Biochemist: A tyrosine sits on a helix of our target, phosphoribosyl-AMP cyclohydrolase from Gammaproteobacteria, offering both an aromatic ring and a hydroxyl. The binder is a 91-residue minibinder.

The target sequence is MNNVINKEQINSFLNSWAEGVLAIGKCYLENENYTQRALSFIEKHYAFDHGSVMFKPTFTQEKIFRNNKESALSYFAGGEVPEDSGFAIKPWESINLSEVNYLIENNFSAVMGTLHLKPFDSEKISVIAFTFVLEKYNDSIKIKIHHSSEIK

The starting binder is MKKKKKKNDELDKEDFHELQRLIYRFLIDVKKKMKKNPGASPEEREKYEEVLSFYRELVSEDLGISERMKKISYERYKKFLKVLKEFLKKQ

The two are predicted to dock like this:
């Protein structure tokens, strides 16, 4: 009964995720330990320490799925996977959510929406669509499934 | 800012990230000045466009860091780094 995730909690999670990505980029620009910030971001938002996580990031071409912490970290911050430029160290000037859709049931919580990503050096907005399947672990909400695709 | 000496013709990841960080810090600083004064001076606009043009040359393709590093010589990196550091010291 208290395991149901409501819309307000999902919205707070989505904002935390977007702010977290921006914070990694800020660390990068300030020459701080952005890799550690990215690891903390992943541990906070993804359920890797609780069980299996399935992750298909938007901008992968060769290693499409990032189903462990290390390959997810490589996607967000650059690292062991050669194709990775580091999604969070683009960096982005702003990330805005829109068209958020919820599927909330007693034992299942999912959200779909779009992210509008603005880099510092261009007026070209990247738009991606995402799906999060969310689970609650005590007082924490984390991603079990993340699938995303580029819209434009 | 310590780094090992290396061949003149190769740029490593550390050098690339240093350049990228300095470019973005410059763009952010100029953008802040333009917001405070919406009629930005011609000189400020010209500097912004020069740095932006060079940045776009570096990252114009959707390539990983390794491939982008191949597009800039170490000699050119050193010259641009010097220019950027001089601009940033004038704050």
């Amino acid at each position: 009964m208290n395991n149901v995730i409501n819309k307000e909690q999902i919205n707070s999670f989505l904002n935390s995720w977007a702010e977290g990505v921006l914070a990694i980029g800020k660390c990068y620009l300030e020459n701080e330990n952005y890799t550690q910030r990215a690891l903390s971001f992943i541990e906070k938002h993804y359920a890797f320490d609780h069980g299996s996580v399935m992750f298909k990031p938007t901008f992968t071409q060769e290693k499409i799925f990032r189903n462990n912490k290390e390959s997810a970290l490589s996607y967000f911050a650059g690292g062991e996977v050669p194709e990775d430029s580091g999604f969070a160290i683009k960096p982005w000037e702003s990330i805005n959510l829109s068209e958020v859709n919820y599927l909330i049931e007693n034992n299942f919580s999912a959200v779909m929406g779009t992210l509008h990503l603005k880099p510092f050096d261009s007026e070209k907005i990247s738009v991606i669509a995402f799906t999060f399947v969310l689970e609650k672990y005590n007082d924490s909400i984390k991603i079990k499934i993340h699938h995303s695709s580029e819209i434009k | 800012m310590k780094k090992k000496k290396k061949k003149n013709d190769e740029l490593d990841k550390e050098d690339f990230h240093e350049l990228q960080r300095l470019i973005y810090r410059f763009l952010i600083d100029v953008k802040k000045k333009m917001k405070k004064n919406p009629g930005a001076s011609p000189e400020e606009r010209e500097k912004y466009e020069e740095v932006l043009s060079f940045y776009r040359e570096l990252v114009s393709e959707d390539l990983g860091i390794s491939e982008r590093m191949k597009k800039i010589s170490y000699e050119r990196y050193k010259k641009f780094l010097k220019v950027l550091k001089e601009f940033l010291k004038k704050q």

How should I read the outcomes?

Structural biologist: Every structure and effect on binding here is computed, not measured. Each trial is compared with the reference, the best design so far, and all substitutions are in the binder.

Biochemist: What does R56V do, in the second helix?

Structural biologist: Predicted binding stays about the same. Neither the long, charged arginine nor the small valine gives a reliable binding position, so there are no contacts to compare.

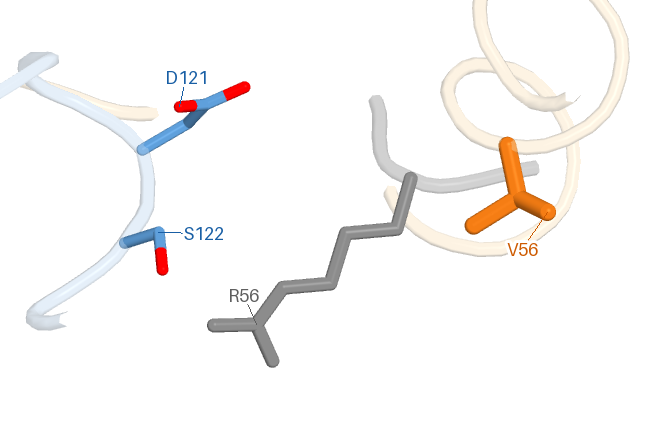
R56V near target D121 and S122, with the old side chain gray, the new one orange and target residues blue. Each close-up shows one of several predicted models, with close polar atoms joined by dashes; a bond that most other predictions lack is treated as absent in the text.

Biochemist: And L63E, in a loop?

Structural biologist: No real change in binding is predicted. A carboxylate replaces a hydrophobic side chain, but the binder's placement remains uncertain.

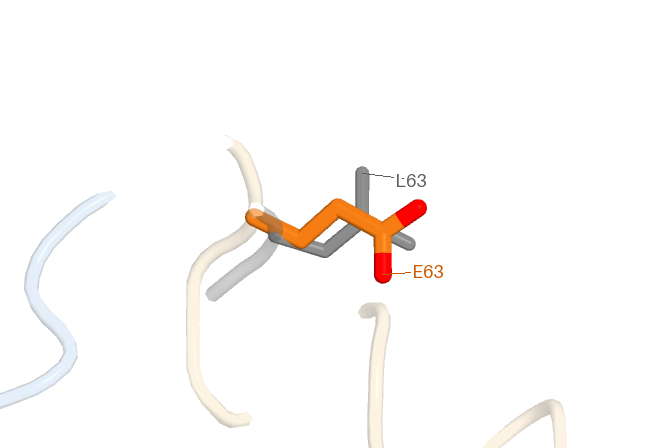
L63E, with no target residue close enough to draw.

Biochemist: What about R21F/Y24V/R25L/L27I, in the first helix?

Structural biologist: That set is predicted to weaken binding. It removes positive charge and a tyrosine from the helix, but with neither design reliably docked, I cannot blame any one substitution.

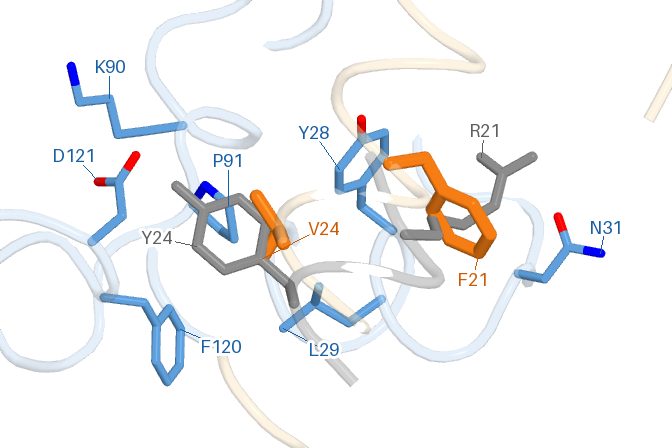
Y24V and R21F, with target residues including Y28, L29, F120 and D121.

Biochemist: And H17I/R21V/Y24L/I28L, on the same helix?

Structural biologist: This too is predicted to weaken binding, with no dependable contacts to explain it. Both sets replace R21 and Y24 with nonpolar residues, so their polar groups may matter, though neither position is tested alone.

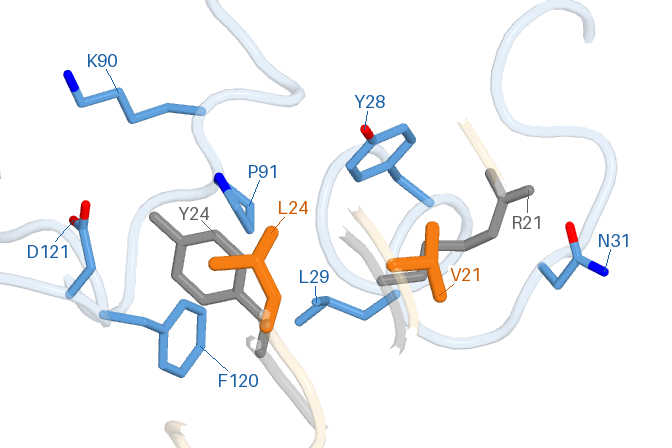
Y24L and R21V, with target residues including Y28, N31, K90 and D121.

Biochemist: How does K13Q fare?

Structural biologist: It leaves predicted binding essentially unchanged. Glutamine gives up the charge while still able to donate hydrogen bonds, and the docking stays unresolved.

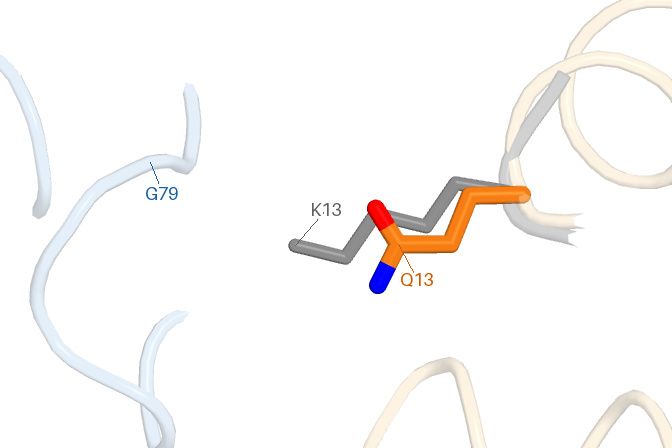
K13Q beside target G79.

Biochemist: What happens with Y24R/R25E/Y55L/R56H?

Structural biologist: These substitutions are predicted to weaken binding. They redistribute charge and remove tyrosines from the first two helices. Y24 is lost again, which is suggestive, but there is no trustworthy interface to inspect.

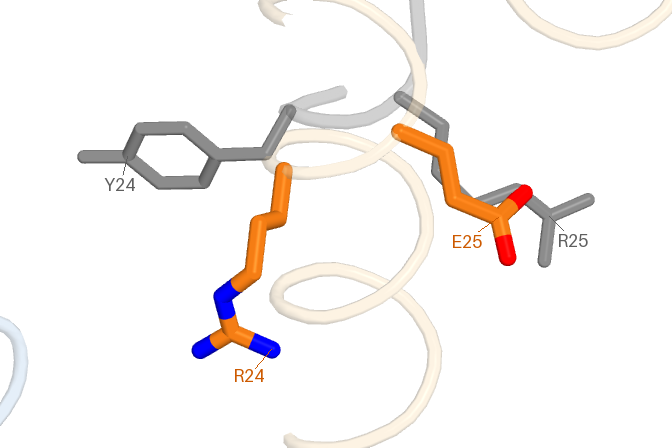
Y24R and R25E, with the old binder laid onto the new pose and no target residue close enough to draw.

Biochemist: Does R68K, in the third helix, matter?

Structural biologist: The prediction for binding hardly moves. The positive charge is kept, the arginine's surroundings were uncertain, and the lysine makes no consistent contact with the target.

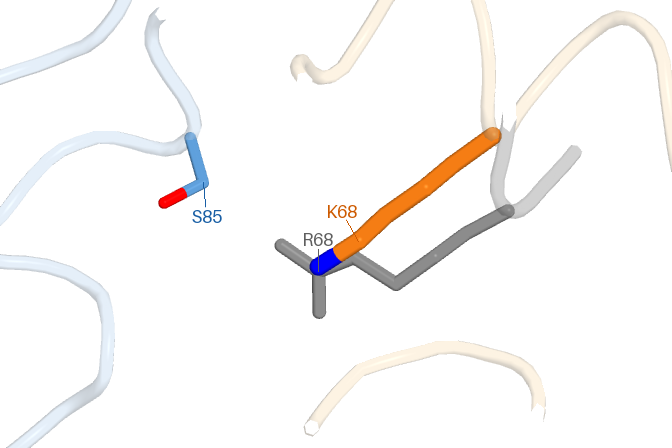
R68K near target S85.

Biochemist: And nearby I65L?

Structural biologist: Binding is expected to be much the same. Moving the branch of a hydrophobic side chain does nothing to settle where the binder sits.

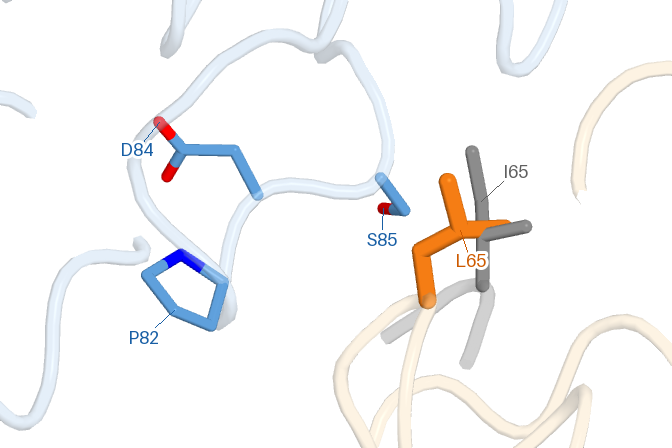
I65L with target P82, D84 and S85.

Biochemist: What about R25Q/K31G/R56M/R68Y?

Structural biologist: The combination is predicted to weaken binding, so the starting design is still the reference. It strips positive charge from every helix, and glycine tends to destabilize helices. Either could contribute, but the models are too uncertain to say.

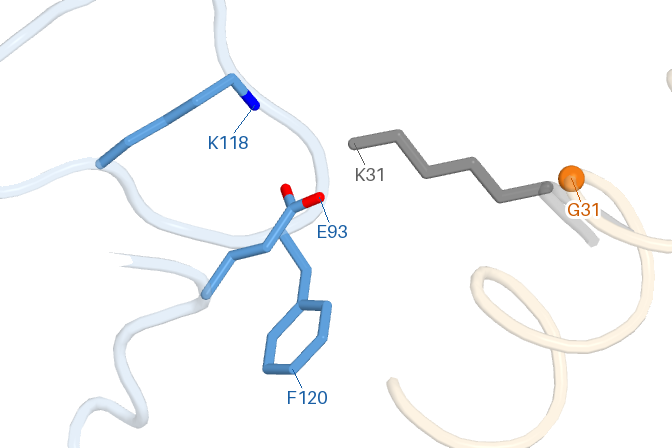
K31G with target E93, K118 and F120.

Biochemist: What does K3F do, near the N terminus?

Structural biologist: It is predicted to strengthen binding greatly, and becomes the reference. The binder now has a pose clear enough to describe, with its first helix against the target. Yet the phenylalanine, in a loop, has no steady contact with the target, so the contacts do not explain the gain.

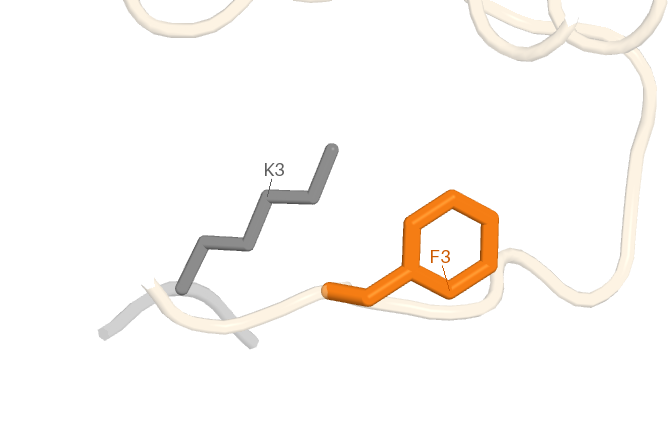
K3F, with the old binder laid onto the new pose and no target residue close enough to draw.

Biochemist: And M1Q/H17L/R25L/V51S on top of that?

Structural biologist: Together they are predicted to strengthen binding, and all are carried forward. In the first helix, R25 only grazed target L29 and E30, whereas L25 packs against L29, a natural hydrophobic pairing. L17 gives up the histidine's hydrogen bond to the backbone of target S85, but still packs on target I89 and keeps its own backbone hydrogen bond to target Y28. Positions 1 and 51 have no steady target contact before or after.

Elsewhere, binder Y24 gains a hydrogen bond to the backbone of target K90, and binder E61 packs against that lysine, while binder I28 loses its packing on target L29. The leucines plausibly suit these nonpolar patches, but no substitution is isolated.

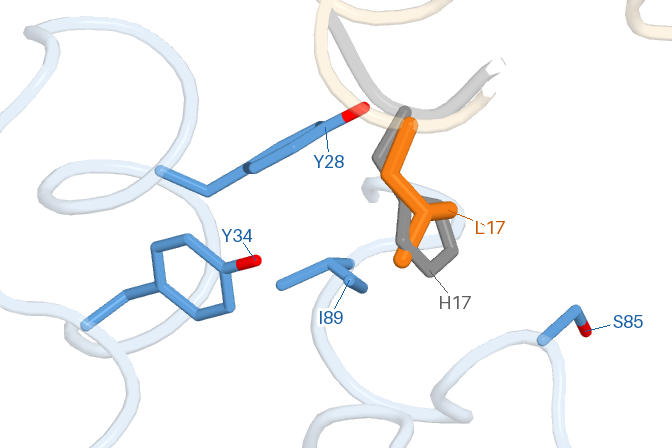
H17L with target Y28, Y34, S85 and I89.

Biochemist: What about L27I by itself?

Structural biologist: This first-helix substitution is predicted to strengthen binding, and joins the reference. The leucine scarcely reached target D121, while isoleucine packs against it, and binder R56 gains a hydrogen bond to the D121 backbone. I infer that branching closer to the main chain fits this spot better. L27I and R25L were both in an earlier set predicted to weaken binding, but that set also replaced R21 and Y24 and lacked K3F. A group's result need not apply to each member.

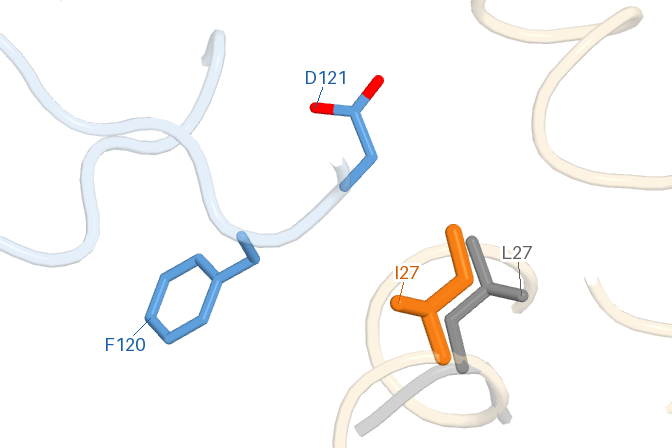
L27I beside target F120 and D121.

Biochemist: And K2V, in the N-terminal loop?

Structural biologist: It makes no appreciable difference to predicted binding. Neither lysine nor valine stays in touch with the target, so the reference stands.

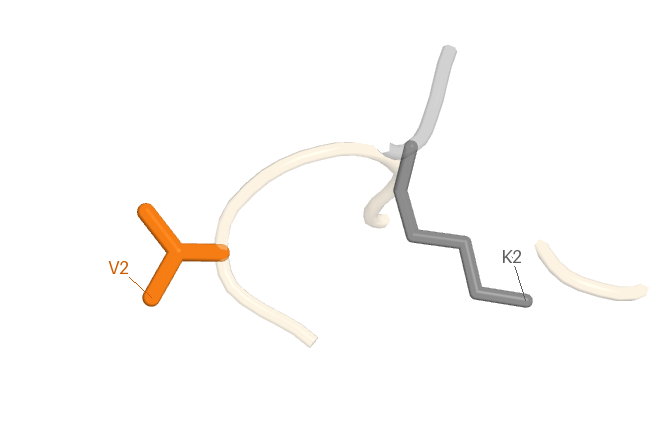
K2V, with the old binder laid onto the new pose and no target residue close enough to draw.

Biochemist: How does Q20K do, in the first helix?

Structural biologist: Predicted binding is about level, and Q20 stays. Glutamine hydrogen bonds to target Y28 and the backbone of target I89. Lysine keeps the bond to I89 and packs against Y28 instead, which may offset the lost hydrogen bond.

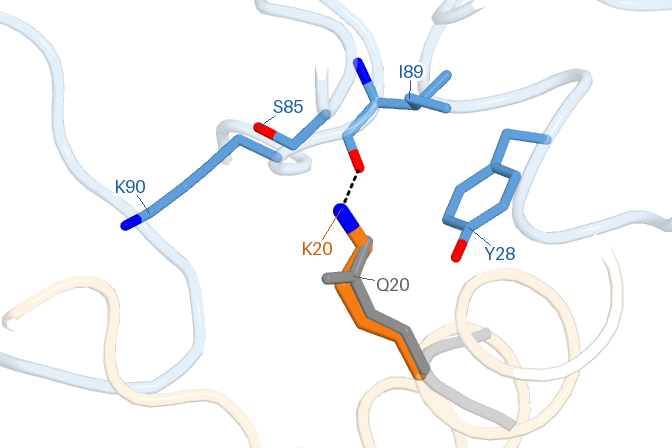
Q20K with target Y28, S85, I89 and K90.

Biochemist: And E18P?

Structural biologist: Proline there is predicted to weaken binding, so it is not kept. E18 only brushed target N31, and P18 has no steady contact, but the more distant binder I65 also loses its packing on target E83. Proline lacks the amide hydrogen a helix needs, so it probably distorts the first helix and shifts the binder.

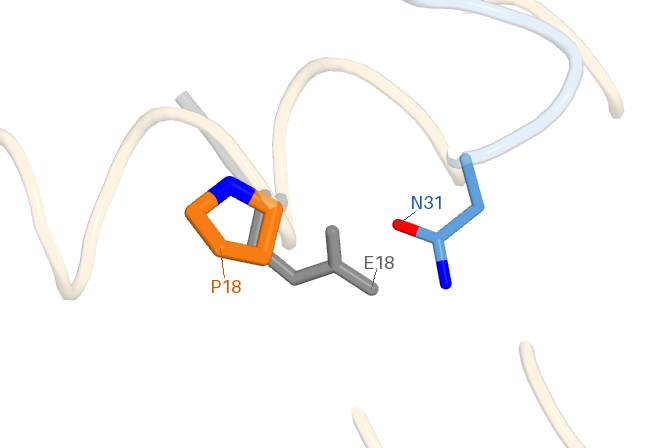
E18P near target N31.

Biochemist: What about E50D, in the second helix?

Structural biologist: The predicted effect on binding is negligible, and the reference is unchanged. The charge is conserved, and neither side chain steadily engages the target.

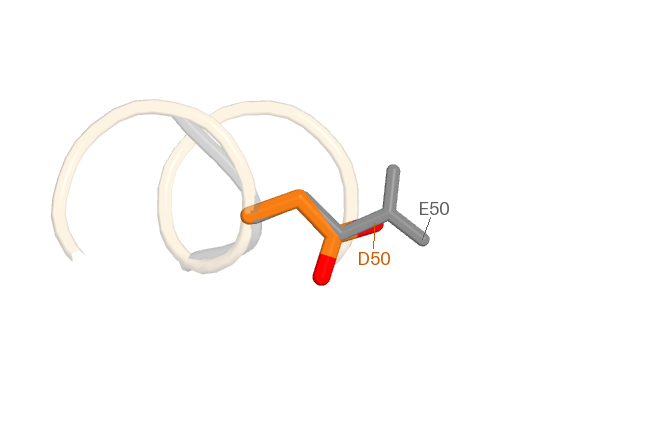
E50D, with no target residue close enough to draw.

Biochemist: Which design comes out best overall?

Structural biologist: The one carrying M1Q/K3F/H17L/R25L/L27I/V51S. It is predicted to bind far more strongly than the start, with a confidently modelled interface.

Its sequence is QKFKKKKNDELDKEDFLELQRLIYLFIIDVKKKMKKNPGASPEEREKYEESLSFYRELVSEDLGISERMKKISYERYKKFLKVLKEFLKKQ

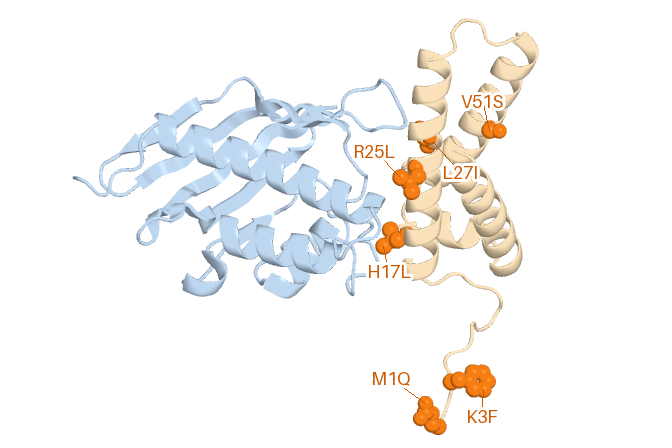
The whole final complex, with the target pale blue, the binder pale orange and side chains that differ from the start as orange spheres.

Biochemist: So what does this target want from a binder?

Structural biologist: The predictions favor an unbroken helix that mixes hydrophobic packing with hydrogen bonds to the target's backbone. Aliphatic side chains suit binder positions 17, 25, 27 and 28. L17 rests on target I89, L25 on L29, I27 on D121, and I28, in the final model, on L29 and F120. Isoleucine is favored over leucine at 27.

Among these sit the polar anchors. Binder Y24 packs against target K90, P91, F120 and D121, and hydrogen bonds to D121 and the K90 backbone, a job for an aromatic ring with a hydroxyl. Binder R21 lies against target Y28, L29 and N31 and bonds to the L29 backbone. Position 20 accepts glutamine or lysine as a donor to the target's I89 backbone. Binder K13 bonds to the backbone of target G79, V81, P82 and D84, and binder K31 forms a salt bridge with target E123, although target K118 brings a like charge close.

Beyond that helix, binder R56 holds the backbone of target D121, binder E61 pairs with target K90, and binder I65 packs on target E83 and S85. The predictions also favor keeping F3, for reasons the contacts do not reveal. They argue against proline at 18 and, less firmly because the evidence comes from grouped substitutions in uncertain poses, against replacing R21, Y24 or K31.